# Reshaping a minibinder against a Streptomycetaceae serine protease

The target is a serine protease from Streptomycetaceae, possibly a single domain of it: MPWTHALTAAGLAVAAALGLPAQEAVPAASGSRLVLTLHSGESTSGRVQGSVVLECDPDGGSHPHPATACAALRAARGDLSAVRATRGVMCPMIYAPVTGEARGDWGGRTVRFTRTYGNRCSAAGESGGVFGF

The starting design is a 72-residue minibinder: GKFLLGYYWYAGDKKKAAMLYEDNGKLFALFIPDYDDPSNYEIIYLDINKKEEILSMSPREFVDLVLEKLKQ

Modelled complex:
């Protein structure tokens, strides 16, 4: 038998006999990945004004400020409805609504979130920077 | 009254607002410490002769003016 066939068969059988495969002993990846979108208007049916990928633990993706956004989410334990607004950011009293949408995974938990903000400044500020793109 | 400008911001769990109005030759600011309860507001009368100076302020400068006046 060629090396590749023997290794494949022996590896599966031996792994079961010697204990759990490394895959069974290794926990699921703990990182988080959200697709964040800002839509014009008061629903997700409006024109997309921007969309980014936010990755956390490690922090990254195409989001312009992933460390800030991930810190806000970690403080809220991944609950976008509980994220605290950025202190001291001042937004004009202008109604030009945008709707923020988050979809993806936070530490293994599925996230689906939508919120309408009075304007893009408020979307960034009220979301602790999560919608700050 | 005639709305001239206004800003809101978060301080902790409260959304605060400060707005500038002109009405009947009077210039005043309206401060709302909790925008979810706007019936709880403060009125601060300002010098009408400084209207253009106040309108030229940055958002931070205007809000700081209102907050300093509230301490008086």
């Amino acid at each position: 038998m060629p090396w590749t066939h023997a290794l494949t068969a022996a590896g599966l059988a031996v792994a079961a006999a010697l204990g759990l495969p490394a895959q069974e002993a290794v926990p699921a990846a703990s990182g988080s990945r959200l697709v964040l979108t800002l839509h014009s208007g008061e629903s997700t049916s409006g024109r997309v004004q921007g969309s980014v990928v936010l990755e956390c633990d490690p922090d990254g993706g195409s989001h312009p400020h992933p460390a800030t956004a991930c810190a806000a989410l970690r403080a809220a334990r991944g609950d976008l409805s509980a994220v605290r607004a950025t202190r001291g950011v001042m937004c004009p009293m202008i109604y030009a609504p945008v709707t923020g949408e988050a979809r993806g995974d936070w530490g293994g938990r599925t996230v689906r979130f939508t919120r309408t903000y009075g304007n893009r400044c408020s979307a960034a500020g009220e979301s602790g920077g999560v919608f700050g793109f | 009254g005639k709305f001239l400008l206004g800003y809101y911001w978060y301080a902790g769990d409260k959304k605060k607002a400060a707005m500038l109005y002109e009405d009947n030759g009077k210039l005043f600011a309206l401060f709302i410490p909790d925008y979810d309860d706007p019936s709880n507001y403060e009125i601060i009368y300002l010098d009408i002769n400084k209207k253009e100076e106040i309108l030229s302020m940055s958002p931070r400068e205007f809000v700081d003016l209102v907050l300093e006046k509230l301490k008086q």

The site is a target loop running from R84 to M93, together with E126 on a nearby helix. The binder lays its first strand along this loop, with G6 and Y8 making backbone hydrogen bonds to target M93 and C91. Its second helix rests against target M90.

All structures and binding changes here are computed predictions, not measurements. Each design is compared with the reference, the best design up to that point, and every replacement is in the binder.

## Y7->I + Y35->K + R60->I

Would these replacements change predicted binding to the target?

Result: Yes, it weakens. In the reference, Y7 on the first strand lies against target C91 and P92, loop residue Y35 against M93, and R60 on the second helix against M90. The variant has no reliable bound structure. Lost nonpolar contact is a plausible cause, but no single replacement can be blamed.

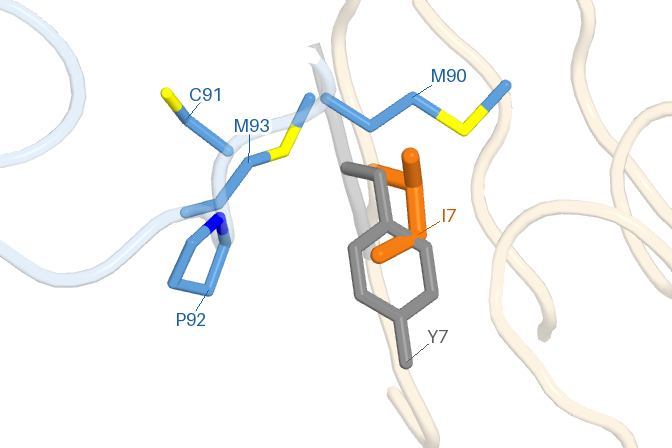
Y7->I beside target M90, C91, P92 and M93, with the old side chain gray, the new one orange and target residues blue. In every panel, a dashed line is a polar contact in that particular model; the discussion ignores those that don't recur across predictions.

## W9->K + K15->R + V63->I

Where should this design rank in predicted binding?

Result: Level with the reference. K9 and I63 both keep contact with target M90, lysine presumably using its hydrocarbon stem in place of the tryptophan ring. On the second strand, R15 turns a faint contact with target E126 into a salt bridge. Binder Y10 gains a backbone hydrogen bond to target V89 and contact with V89 and C91, while Y8 loses its side-chain contacts with C91 and S122. Gains and losses may cancel.

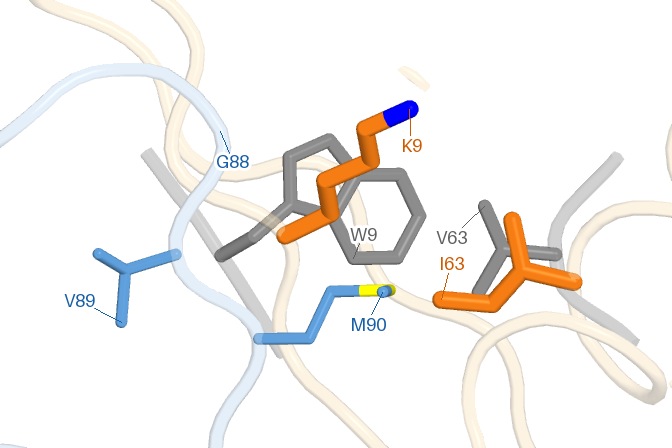
W9->K and V63->I with target G88, V89 and M90.

## G6->M

True or false: this variant and the reference are predicted to bind about equally?

Result: False; the variant is predicted to bind worse. G6 hydrogen-bonds through its backbone to target M93, and with methionine there the complex cannot be modelled with confidence. Glycine has no side chain and allows unusual backbone angles, so the pairing may need either the room or the flexibility.

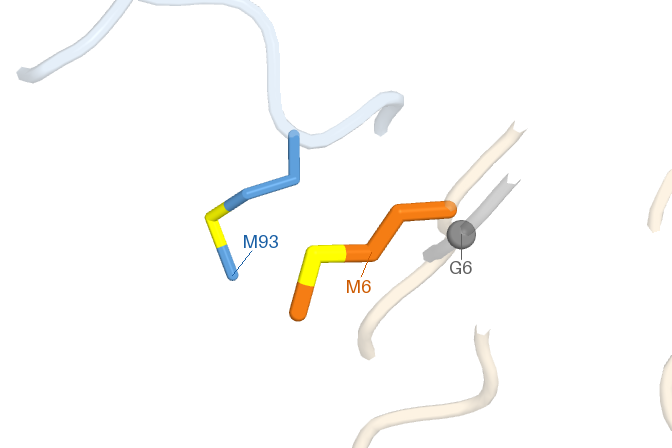
G6->M next to target M93.

## D13->E

What is the expected effect on binding?

Result: Probably none. D13, in a binder loop, forms a salt bridge with target R84. Glutamate keeps the charge but is one carbon longer, and it only grazes R84. That salt bridge appears to contribute little.

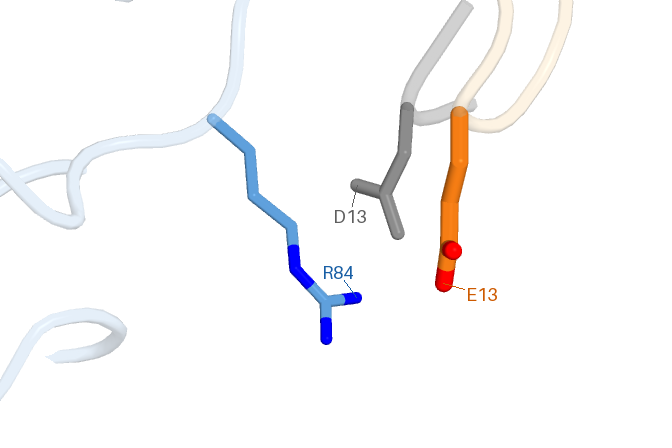
D13->E next to target R84.

## G6->M + Y10->W + Y35->K

Would this combination be expected to bind any differently from the reference?

Result: Yes, more weakly. No dependable binding arrangement emerges. In the reference, Y10 sits against target A85 and E126 and hydrogen-bonds to E126, while Y35 touches M93. Since G6->M is unfavorable by itself, the design says little about the other two replacements.

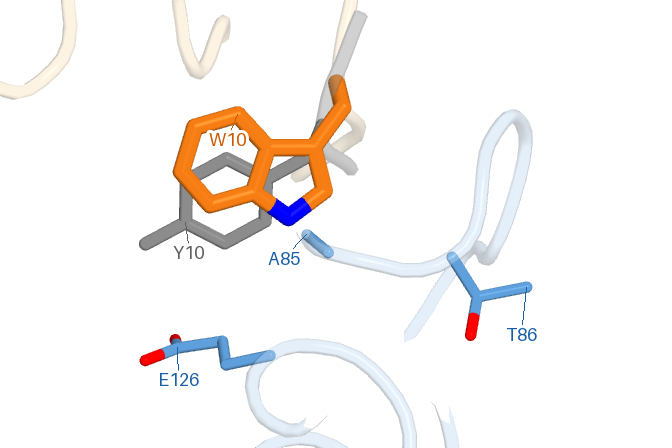
Y10->W with target A85, T86 and E126.

## M19->I + P59->W + R60->S

How should this variant's predicted binding be ranked?

Result: Below the reference. M19, on the second strand, originally contacts target M93. On the second helix, P59 brushes target M90 and R60 leans on it. The variant's placement is uncertain. Tryptophan may crowd M90 or serine may be too short to reach it, but these possibilities cannot be separated from the change at 19.

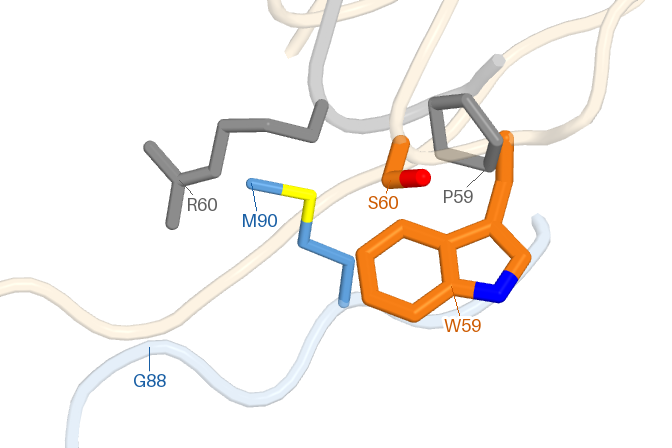
P59->W and R60->S with target G88 and M90.

## Y10->G + A11->K + G12->R

Is it true that this design should bind about as well as the reference?

Result: No, predicted binding is worse, with no well-defined complex. Glycine removes the ring that meets target A85 and E126. The other replacements put positive charges where A11 skims target R87 and G12 skims R84 and R87. Lost contact and charge repulsion are both reasonable suspects.

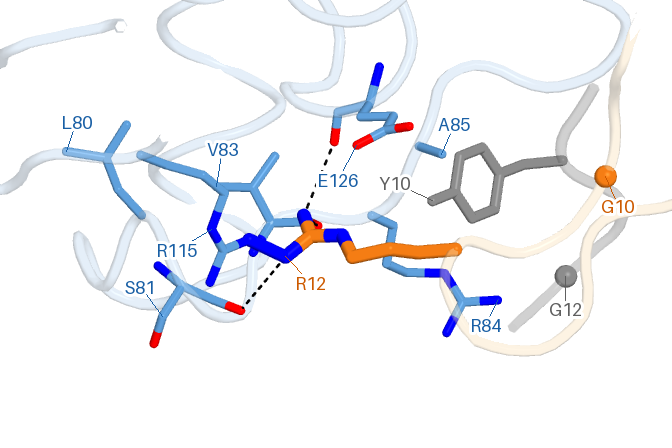
Y10->G and G12->R with target residues including R84, A85, R115 and E126.

## Y8->W

What is this replacement expected to do to binding?

Result: Probably leave it unchanged. Like tyrosine, W8 keeps the backbone bond and side-chain contact with target C91, and a hydrogen bond to S122. The larger ring gives up target M93 and lies against S122 and E126, while binder Y10 loses its hold on E126. Extra bulk seems merely to redistribute the contacts.

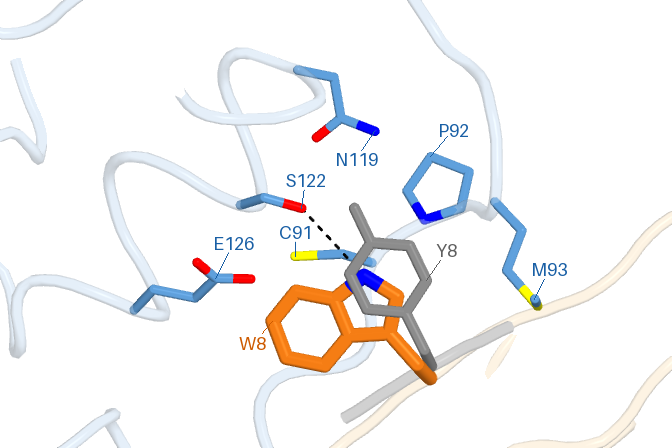
Y8->W with target C91, P92, M93, N119, S122 and E126.

## Y8->M + Y10->L + G12->Q

Would these replacements shift predicted binding?

Result: Yes, toward weaker binding. Both tyrosines become nonaromatic and lose the hydroxyls that could bond to target S122 and E126, and the loop gains a side chain near target R84. The variant cannot be placed reliably, so the responsible replacement is unclear.

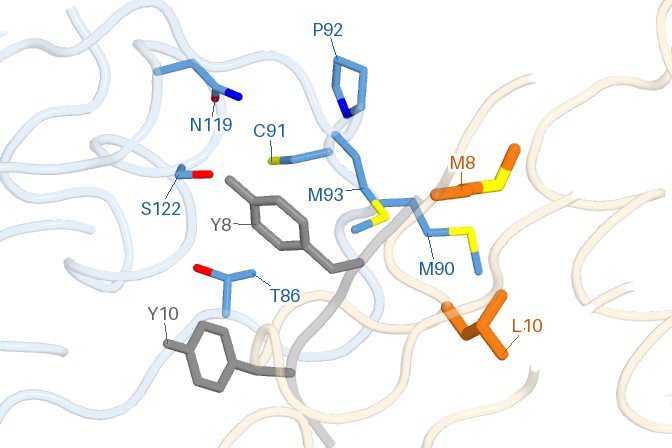
Y8->M and Y10->L, laid onto the earlier design's pose, with target residues including T86, C91, M93 and S122.

## A17->I

Where does this variant fall in predicted binding?

Result: Alongside the reference. A17, on the second strand, only just reaches target M93. Isoleucine makes fuller contact, as suits a nonpolar methionine, but binder M19 and Y35 lose theirs. The result looks like an exchange of partners.

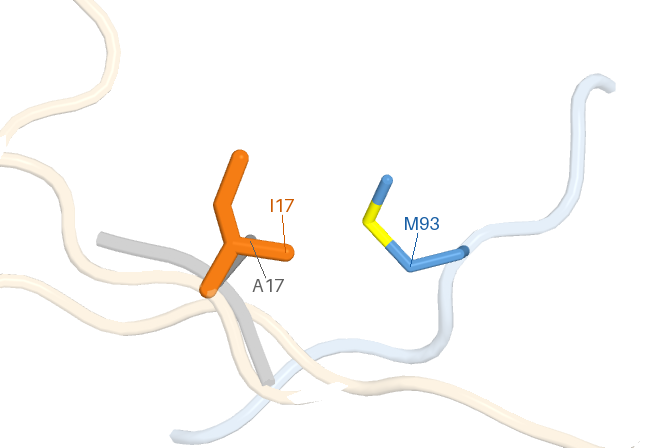
A17->I next to target M93.

## W9->Q + A11->S + P59->A

True or false: predicted binding stays about the same?

Result: True. Q9 still meets target M90 and also touches G88, so position 9 does not seem to need an aromatic ring. S11 loses alanine's slight contact with target R87, while A59 sits more firmly against M90 than proline does. As in the design containing W9->K, binder Y10 engages target V89 and C91, and Y8 loses side-chain contact with C91 and S122.

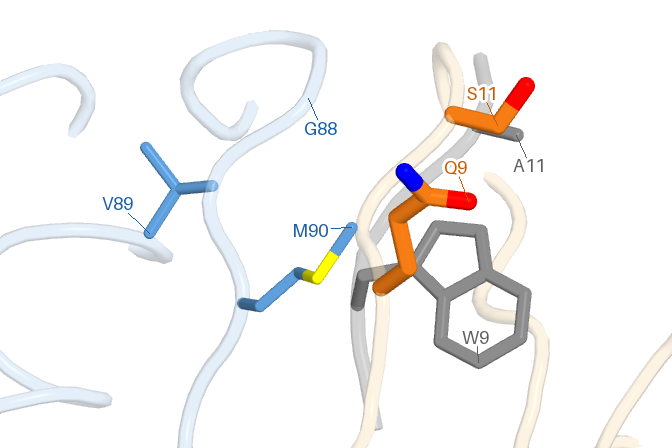
W9->Q and A11->S with target G88, V89 and M90.

## A17->F

What binding outcome is expected here?

Result: Probably no change. Phenylalanine reaches target M93 as isoleucine does, and binder Y35 again loses contact, although M19 stays. Neither larger side chain helps, which suggests that M93 already has enough nonpolar company.

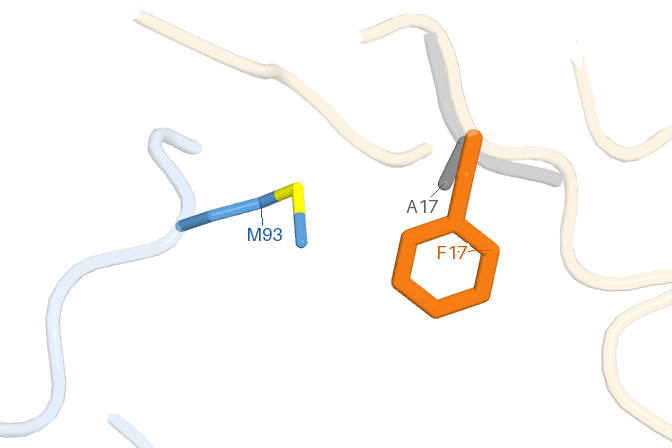
A17->F next to target M93.

## Y10->L

Would this replacement alone alter predicted binding?

Result: Yes, it weakens, and the bound structure becomes uncertain. Leucine is hydrophobic but lacks the flat ring and hydroxyl that tyrosine presents to target A85 and E126. Hydrophobicity alone is apparently not enough here. This replacement could also account for the decline with Y8->M + Y10->L + G12->Q.

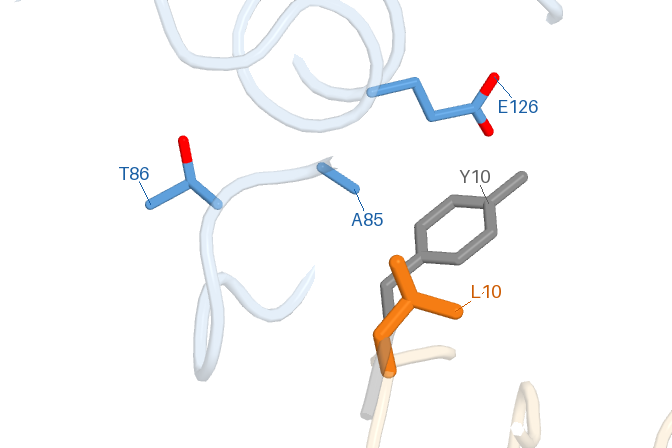
Y10->L with target A85, T86 and E126.

## Y8->T

How should this design be ranked for predicted binding?

Result: Far above the reference, and it becomes the new reference. T8 keeps the backbone bond to target C91 and the contact with M93. It gives up tyrosine's side-chain contact with C91 and hydrogen bond to S122, and binder Y10 loses its hydrogen bond to E126.

These losses do not explain the gain. One possibility is that threonine, which branches close to the backbone and favors strands, steadies the pairing with the target loop while taking up less room. That would fit the lack of benefit from bulky tryptophan.

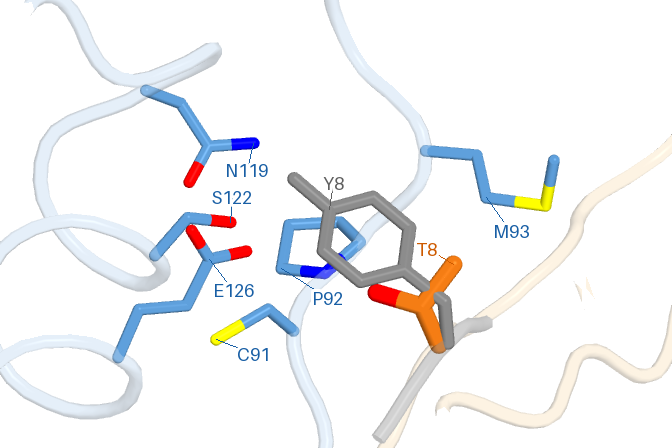
Y8->T with target C91, P92, M93, N119, S122 and E126.

## Y10->R + R60->F + V63->Y

True or false: this variant should bind about as well as the reference carrying T8?

Result: False; it is predicted to bind far worse. In this reference, Y10 lies against target A85 and E126 and makes a backbone hydrogen bond to G88, while R60 and V63 flank M90. The variant yields no trustworthy complex. Arginine might seem a match for E126, but losing the tyrosine or crowding M90 with two rings could outweigh any attraction.

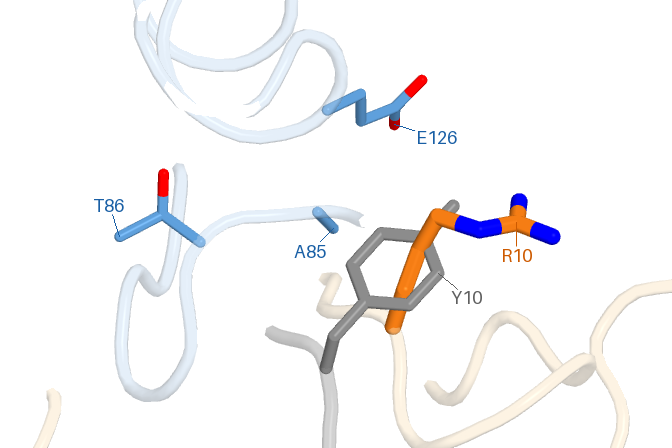
Y10->R with target A85, T86 and E126.

## Y21->V + P59->A + E68->N

What is the expected outcome for binding?

Result: Probably improved, and all three replacements carry forward into the new reference. Position 59 touches target M90 as either proline or alanine. Position 21 on the second strand and position 68 on the second helix make no lasting target contact before or after.

The contacts leave the gain unexplained. Valine suits strands and alanine suits helices, so the fold may be better supported. P59->A also appears in an earlier neutral design, and it cannot be credited alone.

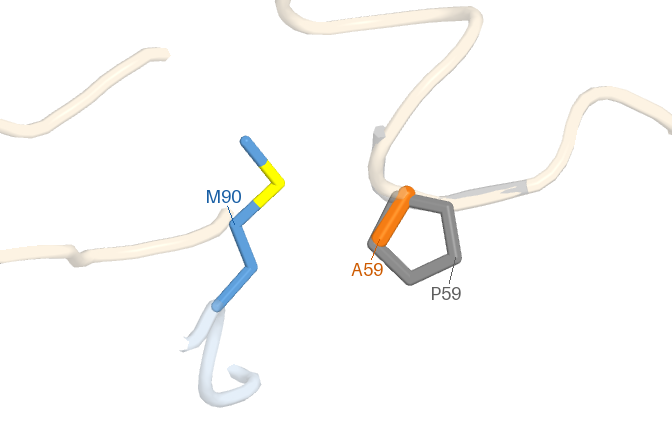
P59->A next to target M90.

## G6->S + Y10->L + A11->T

Would this design be predicted to bind differently from the updated reference?

Result: Yes, far more weakly, with no clear placement on the target. It alters G6, which pairs with target M93, and Y10, which meets A85, G88 and E126; A11 has no stable contact to lose. Y10->L is unfavorable alone in the starting design, so the effects of serine and threonine remain unresolved.

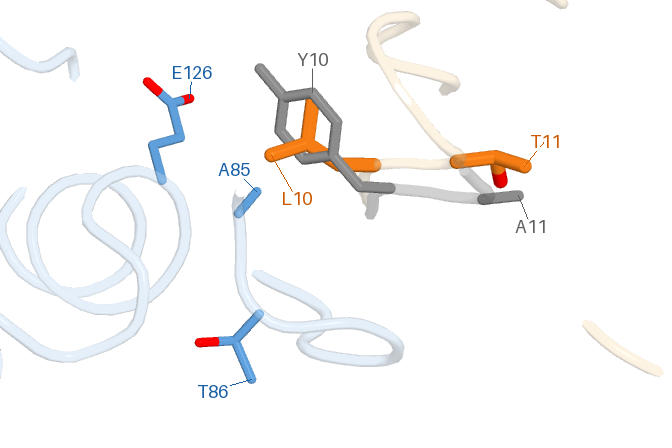
Y10->L and A11->T with target A85, T86 and E126.

## E42->D

Where should this variant rank in predicted binding?

Result: Even with the reference. Position 42 lies on the fourth strand, and neither acid holds a contact with the target. Shortening the side chain while keeping its charge seems to go unnoticed.

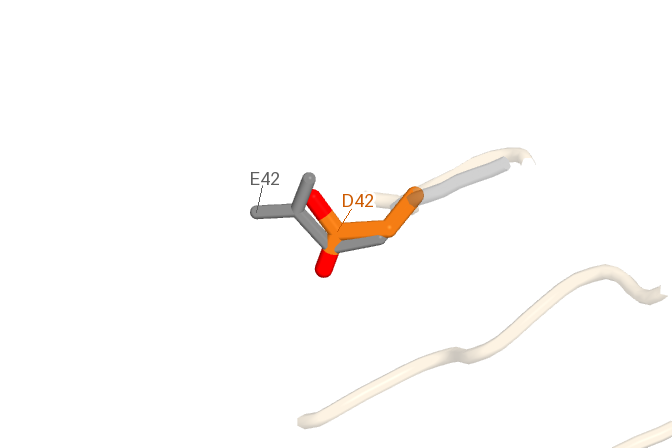
E42->D, with no target residue close enough to be drawn.

## I44->V

Is it true that this design and the reference should bind about equally?

Result: Yes, the predictions are about equal. Both side chains are branched, nonpolar and suited to the fourth strand, and neither engages the target in a sustained way.

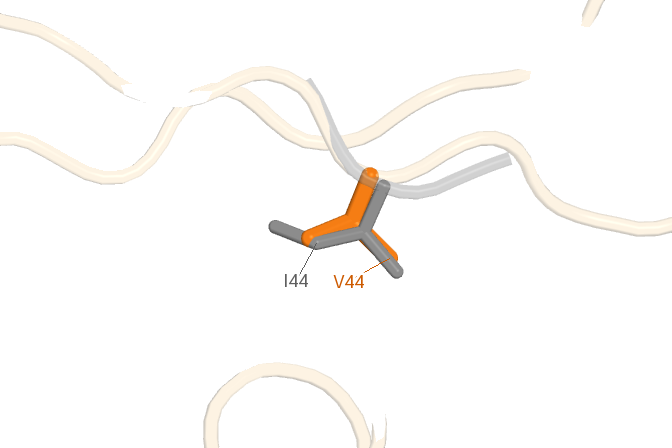
I44->V, with no target residue near enough to show.

## The best design and what the target wants

The best design carries Y8->T + Y21->V + P59->A + E68->N. It has a confidently modelled interface and is predicted to bind far better than the start.

Its sequence is: GKFLLGYTWYAGDKKKAAMLVEDNGKLFALFIPDYDDPSNYEIIYLDINKKEEILSMSAREFVDLVLNKLKQ

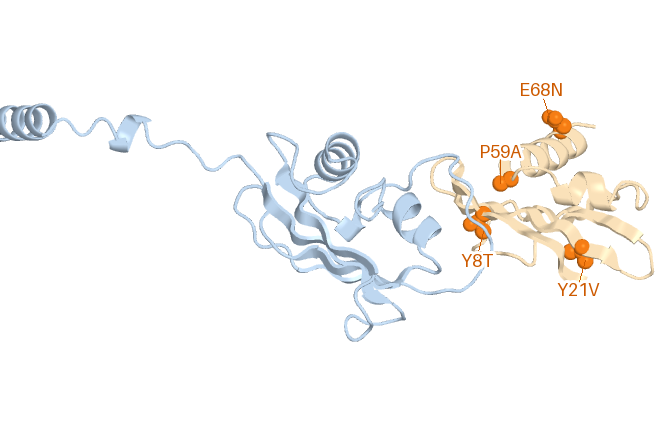
The whole final complex, with the target pale blue, the binder pale orange and side chains that differ from the start as orange spheres.

The predictions favor a binder strand that pairs with the target loop, with backbone bonds from binder positions 6, 8 and 10 to target M93, C91 and G88. They favor glycine at 6, compact threonine over a large ring at 8, and tyrosine at 10 against target A85 and E126. Every design that replaces G6 or Y10 fares worse, although only G6->M and Y10->L are tested alone.

Around that strand, the modelled interface relies on nonpolar contact. Binder Y7 meets target P92, while T8, M19 and Y35 surround target M93. Binder W9, A59, R60 and V63 cover target M90, with lysine or glutamine at 9 tolerated in combinations. Designs replacing Y7, M19, Y35 or R60 all decline, but always with other replacements present, so keeping them is a precaution.

Salt bridges from binder D13 to target R84 and from K15 to E126 complete the interface, though making or losing such pairs brings no clear predicted change. Extra bulk at binder position 17 brings none either. Above all, the predictions favor a compact strand against the loop, and argue against adding a side chain at 6 or giving up the tyrosine at 10.